The starting design is an 81-residue minibinder that lays a strand along an exposed strand of its target and rests a helix beside it. The target is a DUF5753 domain-containing protein from Nocardia, possibly just one domain of it.

Target sequence: MPDVIPGLLQTEAYARAVLTACIAITGGRDDLDDAVAARMARQHVLTTGKNRFHMLLGEAALWRTVGDTTVMVDQLDHLAGMLDHPRLRLGIIPLTAEYRAPATNFVIYDRTQVLTETVSAELTITRPSEIALHEKTFTILAEQASYGTEAAELISVVAERRRTGTRPGGVG

Starting design: SESDGQLIIRAKTGPVFRVEYEQVPVDDPNVVRMRIRRMEQIEPPPNRPDGDGKATAEEWRLMEAVARDYLAEVEEAKARQ

The predicted pose of the binder on its target:
Amino acid sequence: MPDVIPGLLQTEAYARAVLTACIAITGGRDDLDDAVAARMARQHVLTTGKNRFHMLLGEAALWRTVGDTTVMVDQLDHLAGMLDHPRLRLGIIPLTAEYRAPATNFVIYDRTQVLTETVSAELTITRPSEIALHEKTFTILAEQASYGTEAAELISVVAERRRTGTRPGGVG
Amino acid sequence: SESDGQLIIRAKTGPVFRVEYEQVPVDDPNVVRMRIRRMEQIEPPPNRPDGDGKATAEEWRLMEAVARDYLAEVEEAKARQ
């Protein structure tokens, strides 16, 4: 899902809004509280152990509205805070980057797993040859990504526009 | 065995599946074909009132489609190599 913040980086309110939409699409039972709790619990991998993470997300995920303004601003502030996480390298692919490969959200950690998401599922990929395929695409996208101060600026622009009520692309 | 692979699929509705798959030999060197060998549920959905722990038929169908879509992407990616 290139326009949704990765699950490992979601606030509880953002995750609830995403999962509410997923349940509405799939027509499943209302077990939302359990689904949200499970997603939040899986985030502990970021705070425990020694795994190192390199995550990429497209700038579109910053702009796509999930929940309401408060949910989005809190999510963007959380994402900006994650730029300082000691075991996470977080890259944001600018919308202005030349198209070299489809911008997508995925996580590679310790060269042992690739995590990716669709509308209805989260996939864990562990076969070395398939990890290698993803690493080629990942390398291309990582070269285009903004990190650190540049990534913080991309996030700040969107967060500030949401706080002031300014929206991009006024059609007139 | 070197062609064997495994994918873990966590349905957003709760159940978790393991998909075992393999690359199938084909005569055309420009074609890669992947086949699902086995798909099994390995974790139940969250607590549901009917409580039998099994994914629904619709959940199975949707997650099999997810697996096939992923394998199609692998087929295309490997064919370009």

Binder residues I8, R10 and K12 form backbone hydrogen bonds with target T124, E122 and S120, while the binder's helix covers target A121, L123, I125, E130 and L133. Every structure and outcome here comes from a prediction model, and no binding has been measured. Each design modifies the running best, initially this one.

The first design is R10W/V74H. In the binder's first strand, R10 lies against target R42, a like charge, and in the helix V74 touches target E130. The predicted call is reduced binding. W10 keeps the backbone pairing, contacts target E122 and hydrogen-bonds to T124, while H74 still meets E130. Removing a charge repulsion is apparently not enough, though either replacement could be responsible.

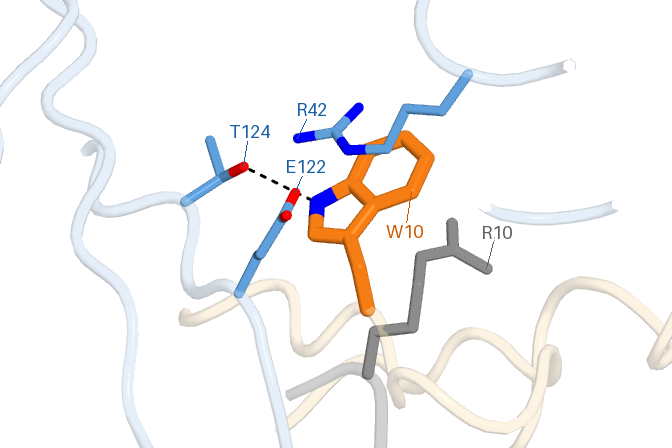
R10W beside target R42, E122 and T124, with the old side chain gray, the new one orange and target residues blue. Here and below, any dashes link polar atoms that lie close in one sampled model; some don't hold up in repeat predictions, and the text doesn't count them.

Next comes R48F/Y70L. Loop residue R48 touches target R29, and helix residue Y70 covers target L123 and I125 and hydrogen-bonds to E130. Together the replacements lower predicted affinity. F48 finds no lasting partner, and L70 retains only I125. The reduced coverage may explain the loss, but the two effects cannot be separated.

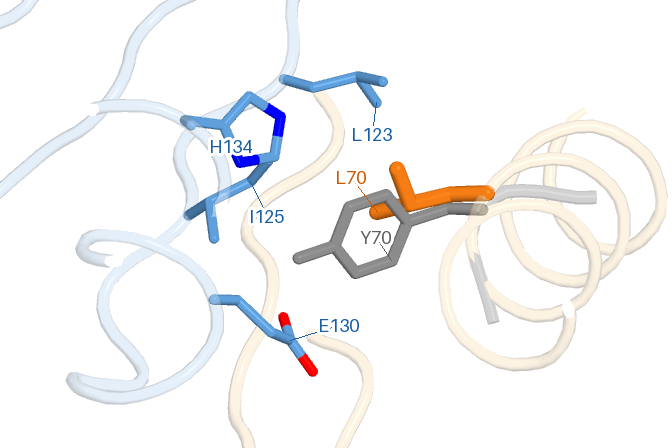
Y70L with target L123, I125, E130 and H134.

K78D reverses a charge in the binder's helix, where K78 hydrogen-bonds to target S129, touches L133 and sits near the positive R127. Afterward, the binder is expected to hold on about as tightly as the running best. D78 gains a salt bridge to R127 but gives up S129 and L133, which probably makes an even trade.

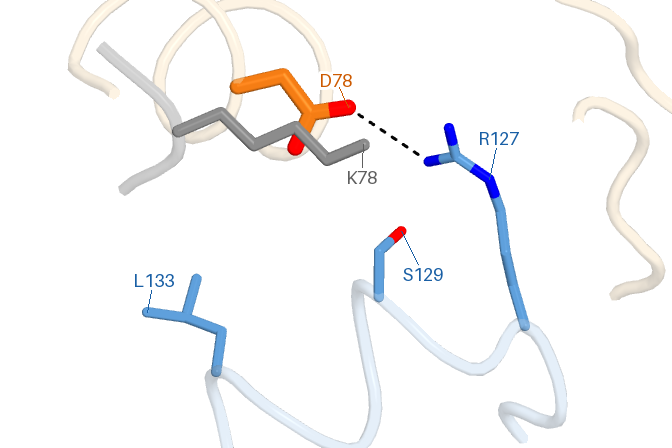
K78D with target R127, S129 and L133.

Y70K exchanges the ring over target L123, I125 and E130 for a flexible, charged chain. The prediction is weaker binding. K70 touches L123 and hydrogen-bonds to target H134, but loses I125 and E130. A slender lysine likely covers this largely hydrophobic patch less well than a ring.

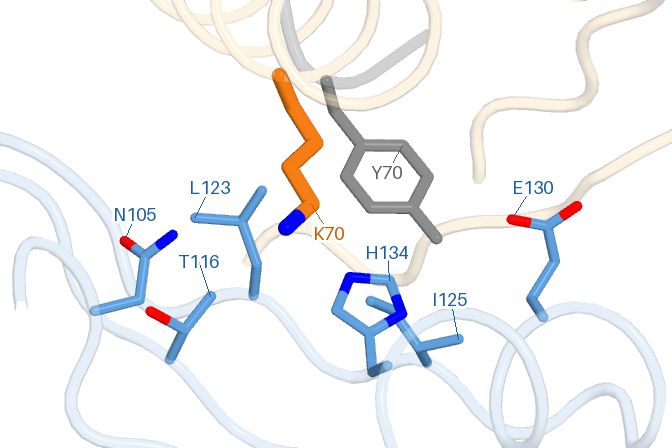
Y70K with target L123, I125, E130 and H134.

E2D shortens a residue near the binder's N terminus that has a backbone hydrogen bond to target R127. This leaves modelled affinity essentially unchanged. D2 loses that bond and rests against target P128 instead, suggesting that this end can rearrange at little cost.

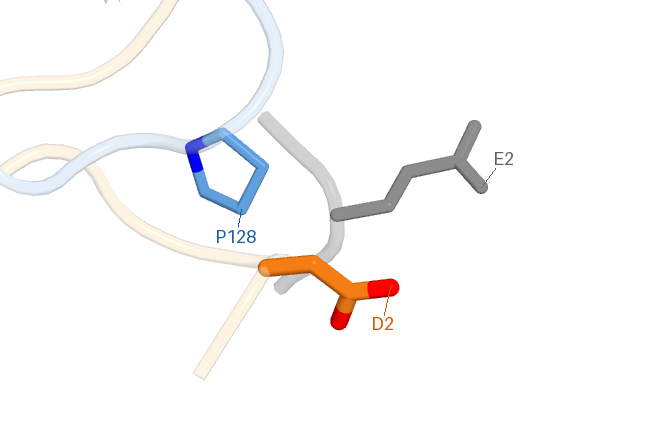
E2D near target P128, with the old binder laid onto the new pose.

P46I changes a loop proline that only grazes target D31 and D34. The predicted grip is about as tight as that of the running best. I46 reaches target A38, and binder N47 meets D34, but these peripheral contacts seem to add little.

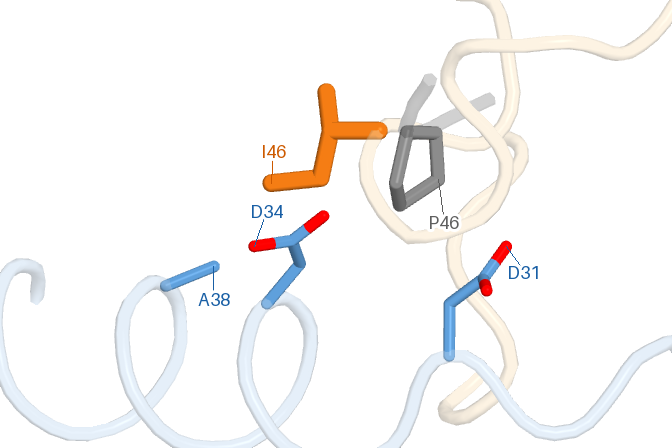
P46I with target D31, D34 and A38.

G5K/K12Y alters both ends of the binder's first strand. G5 hardly reaches target R127. K12 sits among target L19, C22 and V119 to A121, forms a salt bridge with E117, hydrogen-bonds to the backbone of T118 and V119, and lies near the positive R39. The predicted call is enhanced binding, and this design becomes the running best.

K5 lies along target T126, R127 and P128, with a backbone hydrogen bond to R127, which binder Y21 now also engages. Y12 occupies the same pocket as the lysine, hydrogen-bonding to E117 and resting against R39 without repulsion. Both the added contact area and the uncharged ring could help, so the credit belongs to the pair.

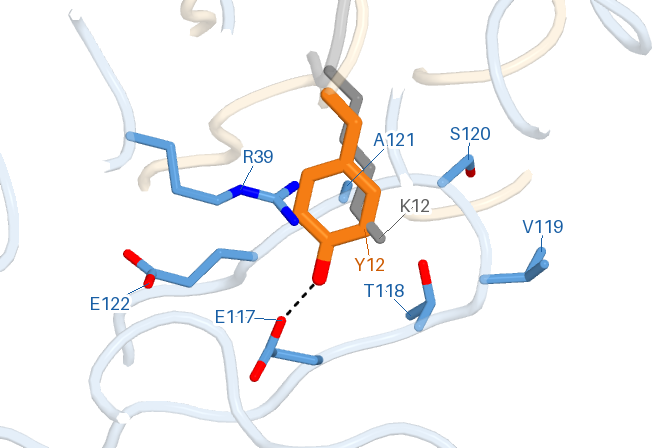
K12Y with target R39, E117 and T118 to E122.

On this new background comes E2D/T13N. Binder E2 now contacts target R127 through S129, while loop residue T13 just brushes target T26 and D31. The pair lowers computed affinity. D2 keeps the hydrogen bonds but loses P128, and N13 meets target I23, D30 and A35. Binder Y21 loses a hydrogen bond to R127, and R48 a salt bridge to target D31. The earlier tolerance of E2D casts suspicion on N13, although the background has changed.

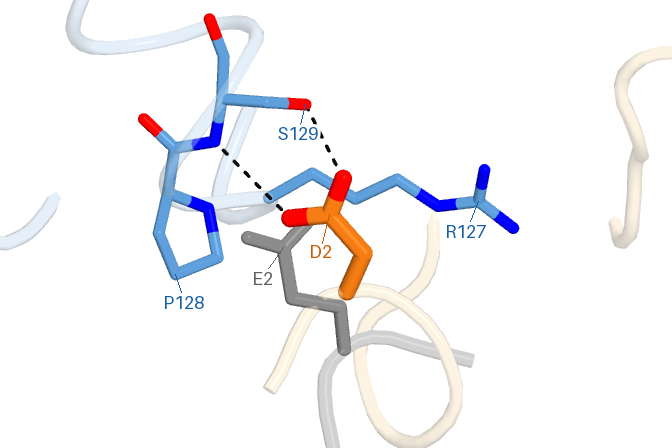
E2D with target R127, P128 and S129.

G14N adds a side chain in the binder's second strand, where glycine has no regular contact with the target. The binder is then predicted to hold on far more loosely than the running best. N14 only skims target D34, A35 and A38, and binder E2 loses R127 and P128. The local contacts do not explain so large a drop; perhaps the backbone needs a conformation that favors glycine.

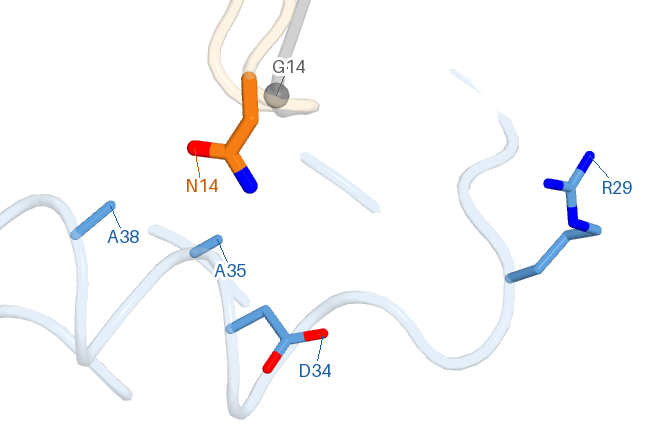
G14N with target R29, D34, A35 and A38.

T13Y/A77L enlarges the threonine at the fringe of target T26 and D31, along with a helix alanine touching target L133. The model calls for reduced binding. L77 still meets L133, while Y13 contacts target L19, C22, I23, L32 and A35. Neighboring Y12 switches its hydrogen bond from target E117 to R39, and Y21 loses one to R127. New contacts may come at the expense of established ones, though neither replacement is isolated.

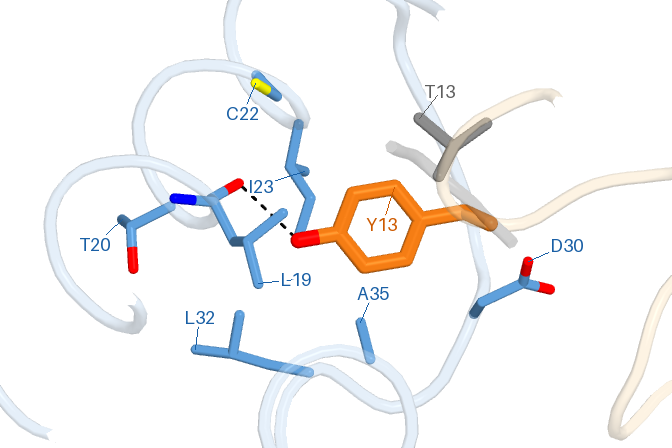
T13Y with target L19, C22, I23, L32 and A35.

E64V removes a charge from a helix position with no persistent target contact. Predicted affinity stays about the same. V64 makes no such contact either, as expected for a position outside the interface.

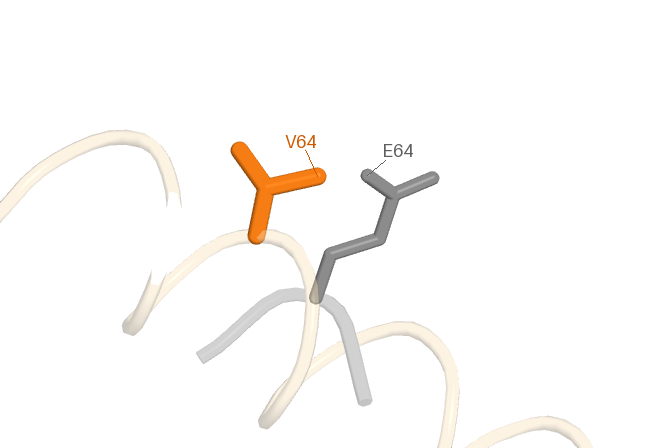
E64V, with no target residue close enough to be drawn.

P46N/K78L replaces the proline that grazes target D31 and D34 and the lysine that meets target S129 and L133. The modelled hold is looser than that of the running best. N46 makes only glancing contacts, L78 keeps L133 but loses the S129 hydrogen bond, and binder E2 loses contacts with R127 and S129. Each position has accepted a different replacement before, and the cause here remains unclear.

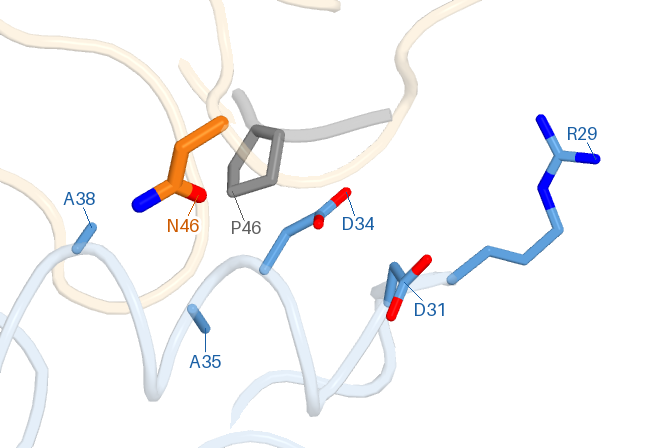
P46N with target D31, D34, A35 and A38.

Y12F removes the hydroxyl that hydrogen-bonds to target E117, leaving the ring beside L19, C22 and R39. The prediction is stronger binding, making this the running best. F12 keeps the pocket contacts and the backbone pairing with target S120, and also lies against E117 and E122. A partly enclosed hydroxyl must shed water, and its hydrogen bond may not have repaid that cost.

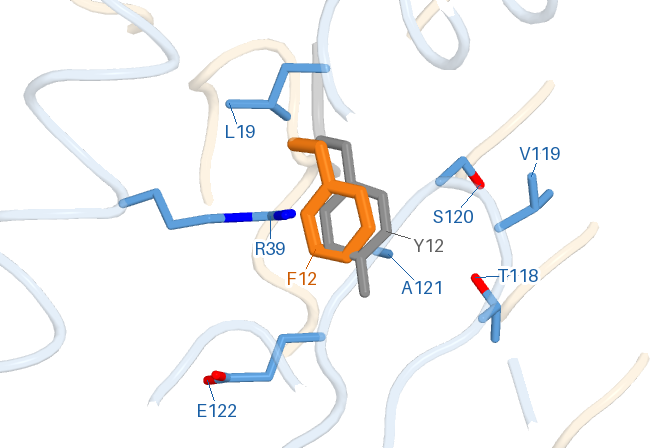
Y12F with target L19, R39 and T118 to E122.

Y70A strips away the ring that spans target L123, I125 and E130. This lowers predicted affinity sharply. A70 scarcely reaches L123, and binder E2 loses its hydrogen bonds to target S129. A methyl group presumably leaves much of the patch uncovered.

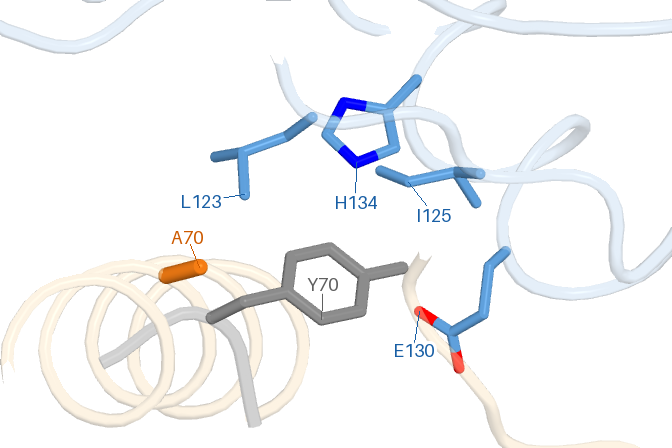
Y70A with target L123, I125, E130 and H134.

Y70F takes only the hydroxyl from the same tyrosine, and with it the hydrogen bond to target E130. The binder is expected to hold on about as tightly as the running best, which keeps Y70. F70 still covers target L123 and I125, and binder K78 gains a salt bridge to E130. The ring therefore appears to matter more than the hydroxyl.

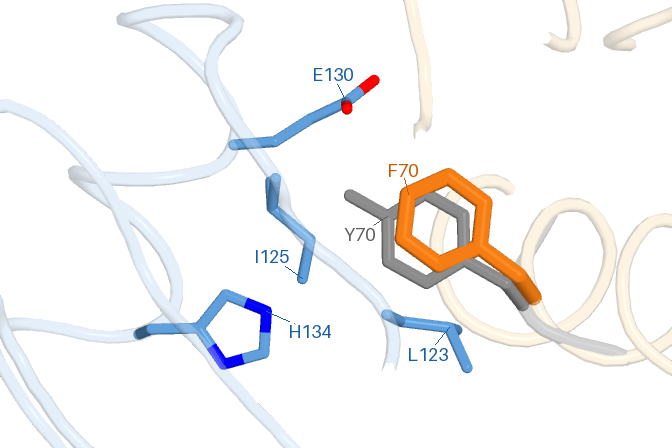
Y70F with target L123, I125, E130 and H134.

Y70V puts a short, branched side chain in place of the ring over target L123, I125 and E130. The predicted call is greatly reduced binding. The model cannot place this binder reliably, so there are no contacts to interpret. Together with the other replacements here, the result suggests that hydrophobicity is insufficient without a ring's reach and breadth.

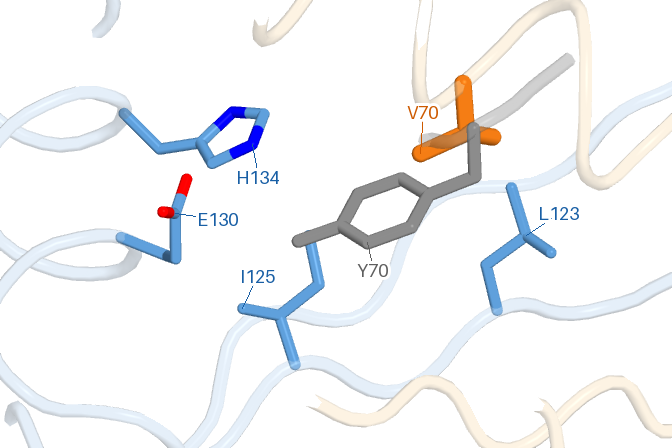
Y70V with target L123, I125, E130 and H134.

The best design overall carries G5K/K12F. It is predicted to bind far better than the start, with a confidently modelled interface.

Final design: SESDKQLIIRAFTGPVFRVEYEQVPVDDPNVVRMRIRRMEQIEPPPNRPDGDGKATAEEWRLMEAVARDYLAEVEEAKARQ

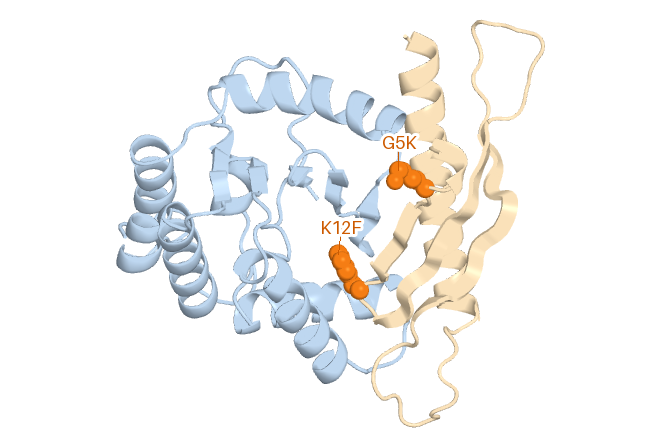
The final complex, with the target pale blue, the binder pale orange and side chains that differ from the start as orange spheres.

For this target, the predictions favor a binder that pairs its backbone with target S120, E122 and T124 and supports that strand with aromatic side chains. At binder position 12, phenylalanine does best in the pocket formed by target L19, C22, R39 and V119 to A121. At position 70, tyrosine or phenylalanine suits target L123 and I125, whereas alanine, valine and lysine fare poorly. Binder E2, K5 and Y21 surround target R127 with hydrogen bonds and close contacts, although the benefit of K5 is seen only alongside a change at position 12.

The predictions also favor keeping glycine at binder position 14 and being wary of larger residues at 13, which fare worse in both paired designs. Single replacements at 46, 64 and 78 bring no predicted gain, so an added salt bridge or peripheral contact should be weighed against whatever it displaces.